# Reading a nanobody interface with centromere protein C-like

The target is centromere protein C-like from Bifurcata, possibly a single domain of it.

Target sequence: MYSFSAFVTDCVSSSNSHLLFISDDTVSIYKHLNTPFFSAGKLILKPLKEKGFQYSHTDTLVYHISCGKLLLTLYDQCYRLTAGDYFFIPPGNVYNIRNLLNKECVVFFTQMKGSRSENS

Starting nanobody, numbered sequentially along the chain: QVQLVESGGGLVQPRGSLRLSCAASGFTVSDVDMSWYRQAPGKEREMVSTIYAVGGITNYSDSVKGRFTISRDNAKNTVYLHMNSLKPEDTAVYYCNADTLISPPWGQGTQVTVSS

Here is the predicted structure of the unmutated complex.
């Protein structure tokens, strides 16, 4: 576990100061907060694109749609979601999100990183 | 497109050593939490080790602590699992993955077999 003093300078983030985590022709992902226990940020799906099927392994992912409409495929079920909606992906699940609009879809996320083994 | 390719598995005698490799493309390994998992026949897939992007912190399951070491080589964009003091219980298919936000479903893995 990090000591509280080691965390203090990393507790606050502004959108101006955070690194683009990944960007390609379908998605841009920004991690605004990132620690060994969790991350939080935003995901921007480009018009009519989809993230592709992903596997959550040991993490829980909580998503909040800030703007747009998307189709969530969680295992074999589909959900049409819009701005203001929340959803989460429990550990060990396959999912996909697809942008249903010909404009950017912005989704905020919190990634709760899975089980921590002691290492020191 | 994110790709992860595991290699380095094989047959080894007890107390032997192996180094597994996970070659990554589509992202930089030092920016991403990277993990090794394994699945033995008839068992559920289990976490073996993680190296976090933040601070290079490492975690190990209790069953491998002190015997396995996870590391990365940024020049080769590759993550390693250095396995020492191997036991028959370590026999499994080993898989690497990246941060859940970008990692694809499980690939083929690399088979490690420890037999006397």
């Amino acid at each position: 576990m990090y000591s509280f003093s080691a965390f203090v300078t990393d507790c606050v983030s502004s959108s101006n100061s955070h690194l683009l985590f990944i960007s390609d022709d379908t998605v841009s992902i920004y991690k605004h907060l990132n620690t060994p226990f969790f991350s939080a940020g935003k995901l921007i799906l480009k018009p009519l694109k989809e993230k592709g099927f992903q596997y959550s392994h040991t993490d829980t992912l909580v998503y909040h749609i800030s703007c747009g409409k998307l189709l969530l495929t969680l295992y074999d079920q589909c959900y049409r979601l819009t701005a203001g909606d929340y959803f989460f992906i429990p550990p060990g699940n396959v999912y996909n999100i697809r942008n249903l609009l010909n404009k950017e879809c912005v989704v905020f996320f919190t990634q709760m990183k899975g089980s921590r083994s002691e290492n020191s | 497109q994110v790709q992860l390719v595991e290699s380095g598995g094989g047959l080894v005698q007890p107390r032997g050593s192996l180094r597994l490799s996970c070659a990554a493309s589509g992202f930089t390994v030092s920016d991403v939490d990277m993990s090794w998992y394994r699945q033995a026949p008839g068992k559920e897939r289990e976490m073996v080790s993680t190296i976090y992007a933040v601070g290079g912190i490492t975690n190990y399951s209790d069953s491998v602590k002190g015997r396995f070491t996870i590391s990365r080589d940024n020049a080769k964009n590759t993550v390693y699992l250095h396995m020492n003091s191997l036991k028959p219980e370590d026999t499994a298919v080993y898989y690497c993955n990246a941060d859940t936000l970008i990692s694809p479903p499980w690939g083929q893995g690399t088979q490690v077999t420890v037999s006397s």

All structures and binding outcomes here are computed predictions, not measurements.

## The CDR3 loop

Is the binder with L101R+P105G predicted to bind more tightly than its parent, the starting nanobody? Prediction: no, far less tightly. Binder Leu101 rests against target Ile29, Phe109 and Gln111, while binder Pro105 only grazes the target. The design yields no reliable pose, but a charge plausibly suits leucine's largely nonpolar site poorly.

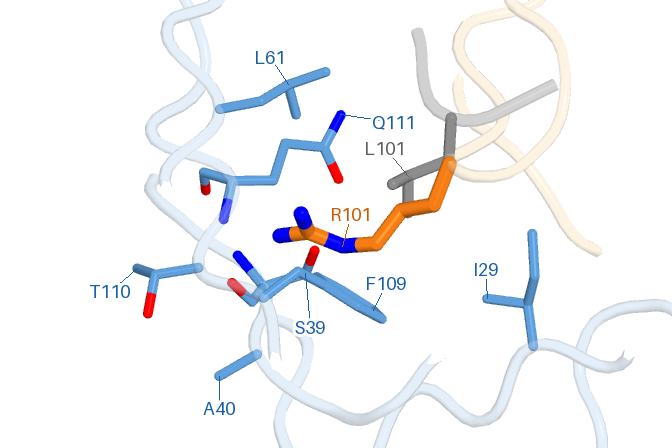
L101R overlaid on the parent's pose near target Ile29 and Phe109, with the old side chain gray, the new orange and target residues blue. Each close-up shows one of several predicted models, with close polar atoms joined by dashes; the description keeps to bonds found in a majority of the models.

If you try D99E+T100D+I102F, what do you anticipate for binding? Prediction: essentially no change, so the parent stays. The pose shifts, and the salt bridge to target Lys31 passes from binder Asp99 to the new Asp100. Binder Phe102 keeps isoleucine's contact with target Ile22. One acid may be standing in for another.

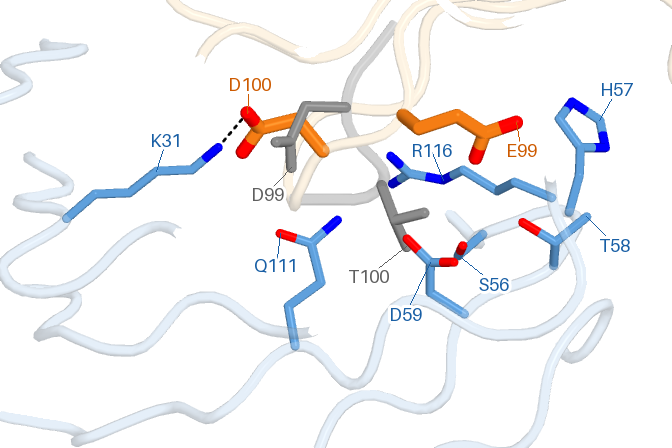
T100D and D99E with target Lys31, Asp59, Gln111 and Arg116.

Is G26Y+I57L+D99H expected to increase affinity? Prediction: no, a decrease is expected. Binder Asp99 pairs with target Lys31 and hydrogen-bonds to target Gln111, and histidine lacks its negative charge. That may be the cost, though with three edits and no dependable pose the cause stays open.

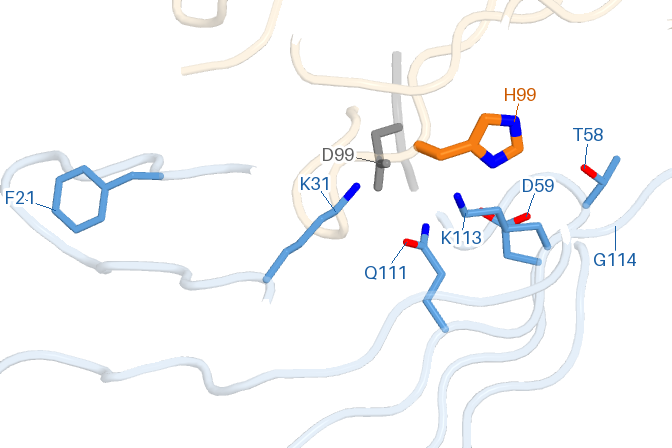
D99H with target Phe21, Lys31 and Gln111.

Suppose someone claims that D99T+P105D impairs recognition of the target. True? Prediction: true, and severely. No convincing complex emerges. Binder position 99 again loses the charge that complements target Lys31, although the acid at 105 may share the blame.

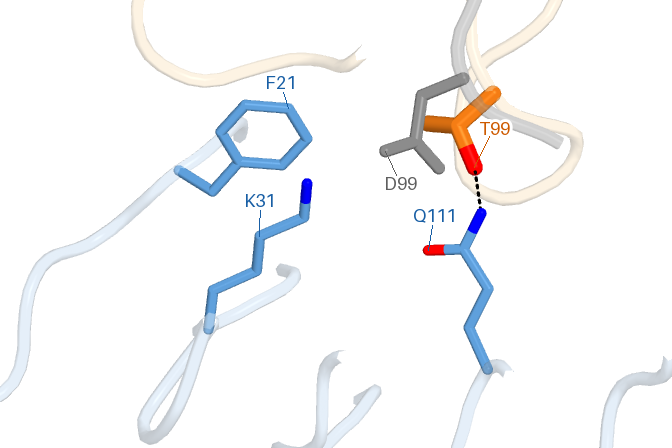
D99T with target Phe21, Lys31 and Gln111.

## CDR2 and its neighboring loops

Does V32T+Y52R+I57A give tighter modelled binding than the parent, still the starting nanobody? Prediction: no, about as tight, and the edits are dropped. Binder Thr32 keeps valine's contact with target Phe21. Binder Tyr52 and Ile57 both lean on target Pro36, whereas arginine only brushes it and alanine loses touch. That packing seems dispensable in this combination.

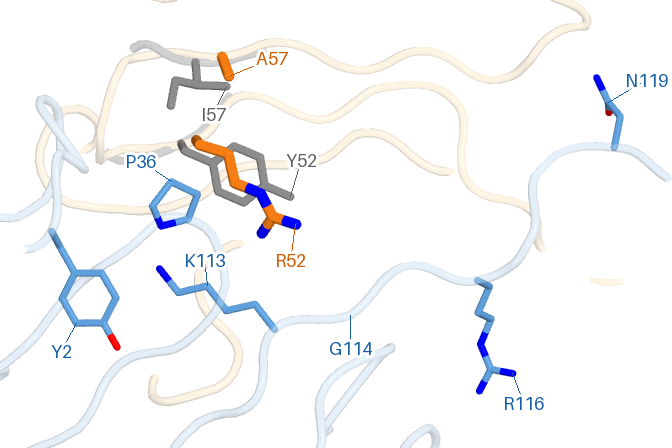
Y52R and I57A with target Pro36 and Lys113.

What would you expect from V54T+P105E? Prediction: improved binding, and this design becomes the parent. Binder Val54 simply touches target Asn34; threonine, similar in size but bearing a hydroxyl, hydrogen-bonds to that residue's backbone and meets target Pro36. Binder Glu105 finds no steady partner, so the new bond is the likelier explanation, though neither edit is tested alone.

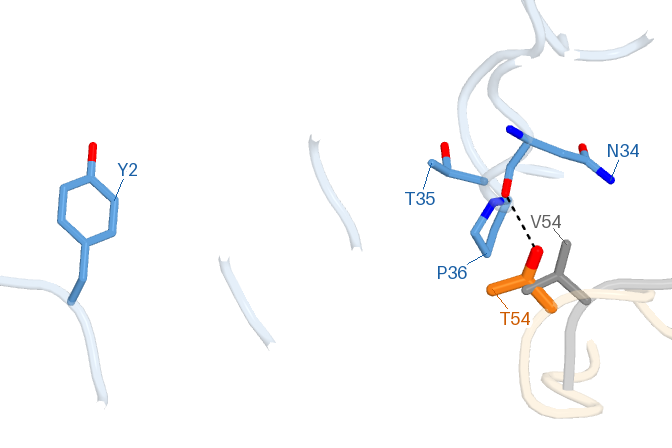
V54T with target Asn34, Thr35 and Pro36.

Is V32D+I102R expected to raise affinity? Prediction: yes, and both edits carry forward. Binder position 32 loses its contact with target Phe21. Binder Ile102, which in this parent touches target Ile22, Ser23, Asp24, Val27 and Ile29, gives way to an arginine touching only Ile22. The contacts do not explain the gain, though attraction to target Asp24 is conceivable.

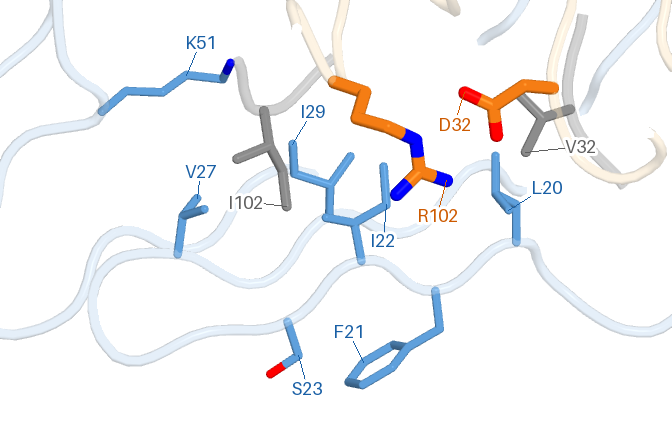
I102R and V32D with target Phe21, Ile22, Val27 and Ile29.

T54V+R102F would impair recognition: true or false? Prediction: true, by a wide margin. Binder Val54 cannot make threonine's hydrogen bond to the backbone of target Asn34, and binder Phe102 still meets target Ile22 but carries no charge. Either loss could matter.

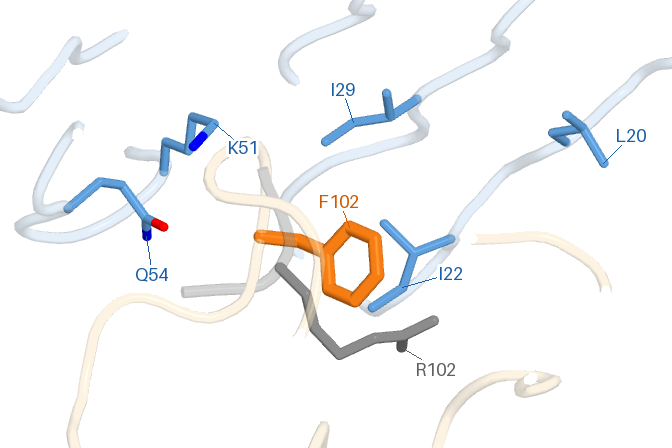
R102F with target Ile22, Ile29 and Lys51.

## CDR3 and the region around target Lys31

Is D99E+T100D+R102F predicted to bind more tightly than the parent? Prediction: no, much less tightly. The bridge to target Lys31 again moves from binder position 99 to 100, and binder Phe102 lies against target residues including Ile29 and Leu43. The same three residues make little difference in the starting nanobody, which suggests that giving up Arg102 is costly in this parent.

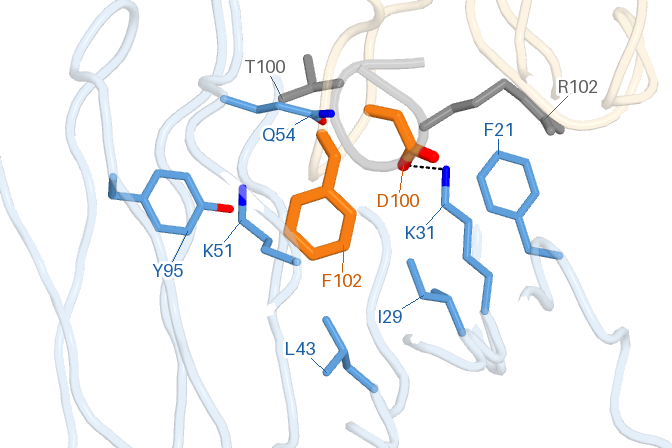
T100D and R102F with target Ile29, Lys31 and Leu43.

If you make T58N+D99E, how should binding respond? Prediction: essentially no change, and the parent stays. Binder position 58 has no lasting target contact either way. Binder Glu99 gives up the bridge to target Lys31 but hydrogen-bonds to target Ser56 and Thr58, so the longer acid may compensate with new partners.

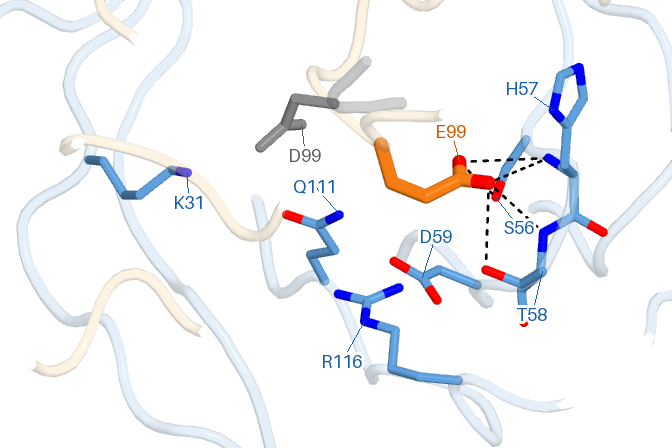
D99E with target Lys31, Ser56, His57 and Thr58.

Should we expect higher affinity from L101F+R102S? Prediction: no, a large decrease. The design cannot be placed with confidence. A rigid ring may fit poorly where binder Leu101 meets target Ile29 and Phe109, and serine lacks the reach and charge of binder Arg102.

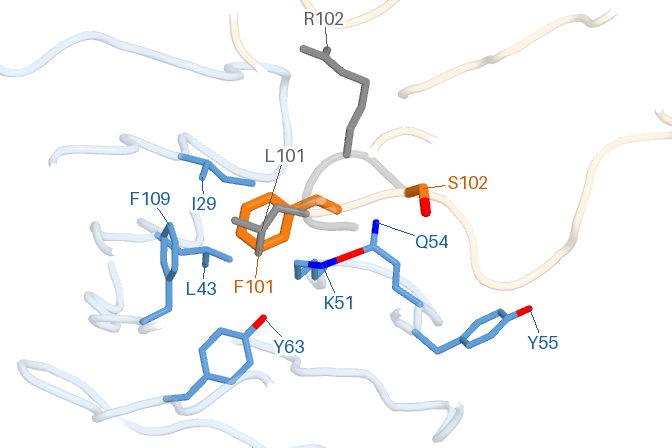
L101F and R102S with target Ile29, Lys51 and Phe109.

## CDR2 and the target's loops

Consider the claim that Y52I+T54E impairs recognition. Does it hold? Prediction: yes, recognition suffers greatly. In the parent, binder Tyr52 lies against target Pro36 and Lys113, and binder Thr54 bonds to the backbone of target Asn34. Without a trustworthy new pose, we can only infer that losing the ring, the hydroxyl or both unsettles this patch.

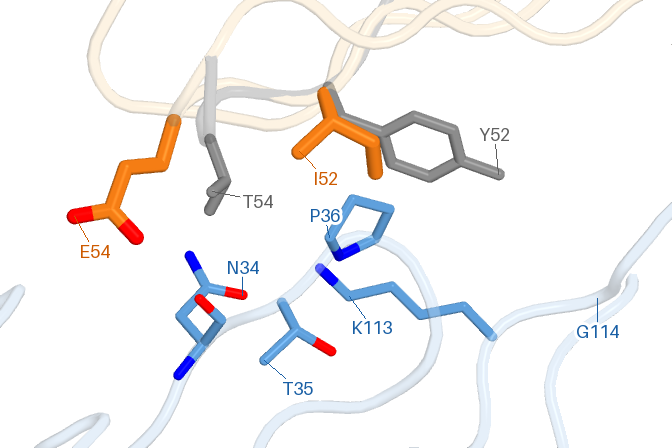
T54E and Y52I overlaid on the parent's pose near target Asn34, Pro36 and Lys113.

Does D31H+Y52N+L101R tighten modelled binding? Prediction: no, it weakens it sharply, leaving no reliable pose. Binder Asp31 has no steady contact to lose, but Tyr52 and Leu101 do. Arginine at 101 again accompanies a steep decline, consistent with the site by target Phe109 preferring a nonpolar side chain.

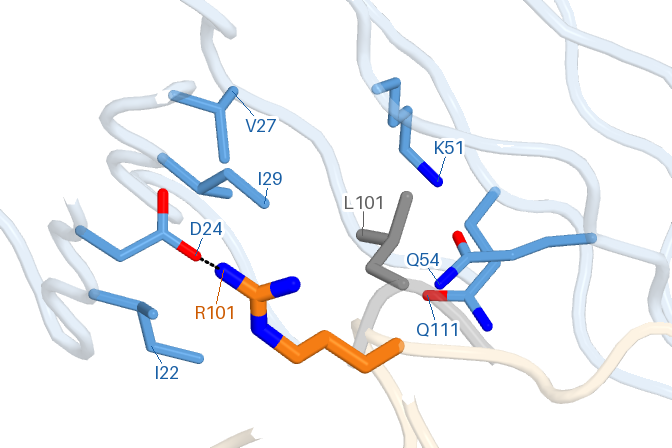
L101R with target Ile22, Asp24, Ile29 and Gln111.

What outcome do you anticipate for T28Q+N59L+N97K? Prediction: better binding, making this the new parent. Binder Leu59 settles against target Arg116 and binder Lys97 against target His57, where each asparagine barely reaches. Binder Gln28 makes no steady contact. Elsewhere, binder Asp99 gains a salt bridge to target Arg116, and binder Glu105 a hydrogen bond to target Gln54. Closer packing may help, but the credit belongs to the set.

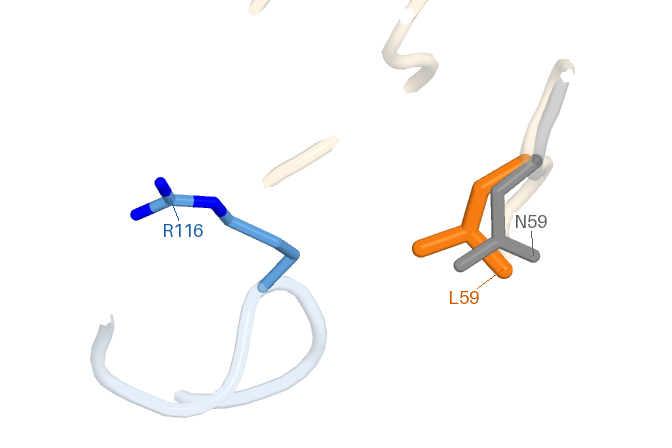
N59L beside target Arg116, with the old binder overlaid on the new pose.

## Around binder Thr100

Is D99A+T100F expected to increase affinity? Prediction: no, a steep decrease. Alanine cannot form binder Asp99's bridges to target Lys31 and Arg116, and phenylalanine adds bulk where binder Thr100 touches target Ile22. Both are plausible causes, with no credible pose to separate them.

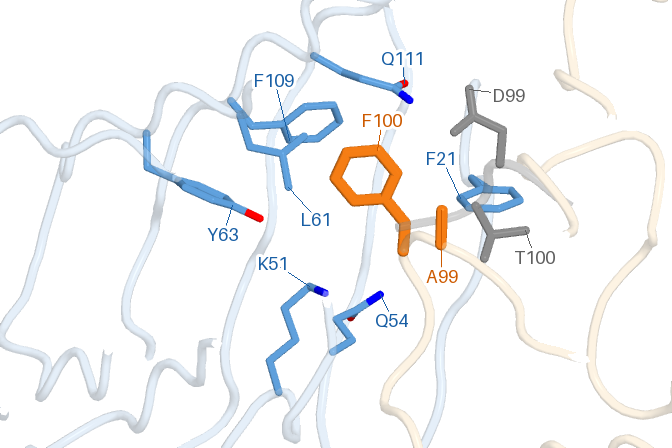
T100F and D99A with target Phe21, Leu61, Phe109 and Gln111.

F27V+T100V+L101Q would impair recognition. True? Prediction: true, and heavily. In the parent, binder Phe27 and Thr100 both touch target Ile22, and binder Leu101 touches target Lys31 and Phe109. The new pose is uncertain, but shrinking position 27 and making 101 polar could each weaken this packing.

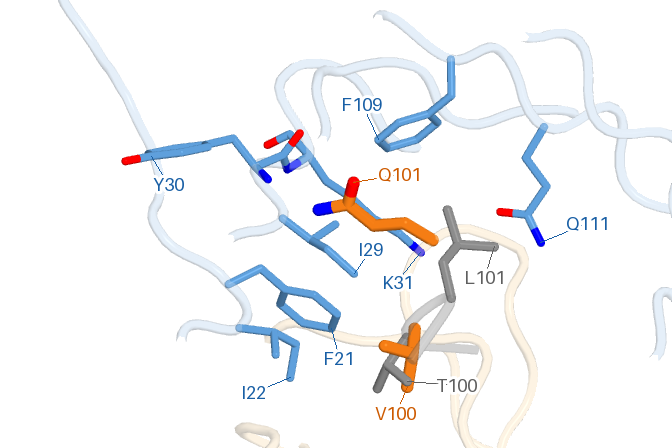
L101Q and T100V overlaid on the parent's pose near target Ile22, Lys31 and Phe109.

Is F27L+L59I+T100Y predicted to bind more tightly than the parent? Prediction: no, far less tightly. Binder Leu27 loses target Ile22, while binder Ile59 keeps target Arg116. Binder Tyr100 trades target Ile22 for Tyr55, Ser56, Asp59 and Leu61. The pose shifts, separating binder Lys97 from target His57 and breaking binder Asp99's bridge to target Arg116. Accommodating the ring may cost more than its contacts return.

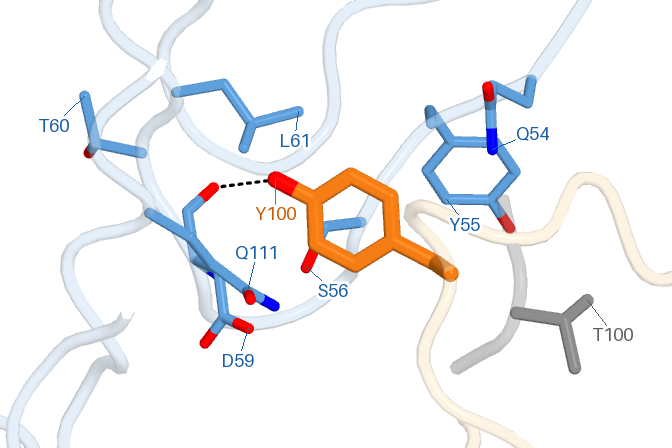
T100Y with target Tyr55, Ser56, Asp59 and Leu61, the old binder overlaid on the new pose.

## The whole interface

The best design carries T28Q+V32D+V54T+N59L+N97K+I102R+P105E. It is predicted to bind far better than the start, with moderate confidence in its modelled interface.

Final sequence: QVQLVESGGGLVQPRGSLRLSCAASGFQVSDDDMSWYRQAPGKEREMVSTIYATGGITLYSDSVKGRFTISRDNAKNTVYLHMNSLKPEDTAVYYCKADTLRSPEWGQGTQVTVSS

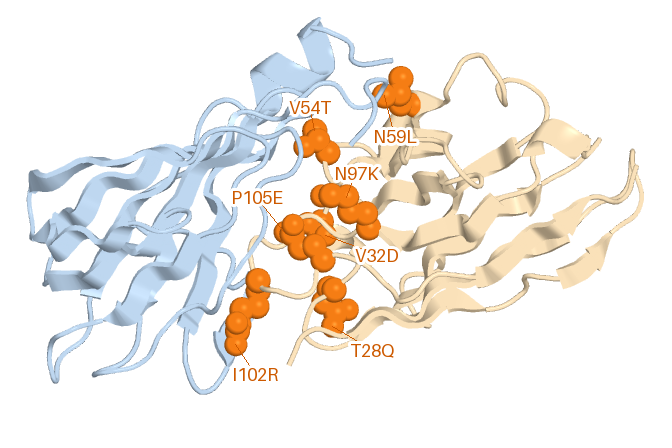
The final complex, with the target pale blue, the binder pale orange and side chains that differ from the start as orange spheres.

What does this target want from a binder? In CDR3, the predictions favor an acid at 99 near target Lys31 and Arg116, a small residue at 100, and leucine at 101 against target Phe109. They favor arginine at 102 together with aspartate at 32, which in the final model pair with target Asp24 and Lys31, respectively.

Around that core, they favor binder Tyr52 on target Pro36, binder Thr54 bonded to the backbone of target Asn34, and binder Leu59 and Lys97 reaching target Arg116 and His57. Binder Phe27, against target Ile22, also looks worth keeping.

They disfavor designs that remove the acid at 99, put a ring at 100, make 101 polar, charged or aromatic, or give up Thr54 or Arg102. Because every design combines edits, each of these preferences remains an inference.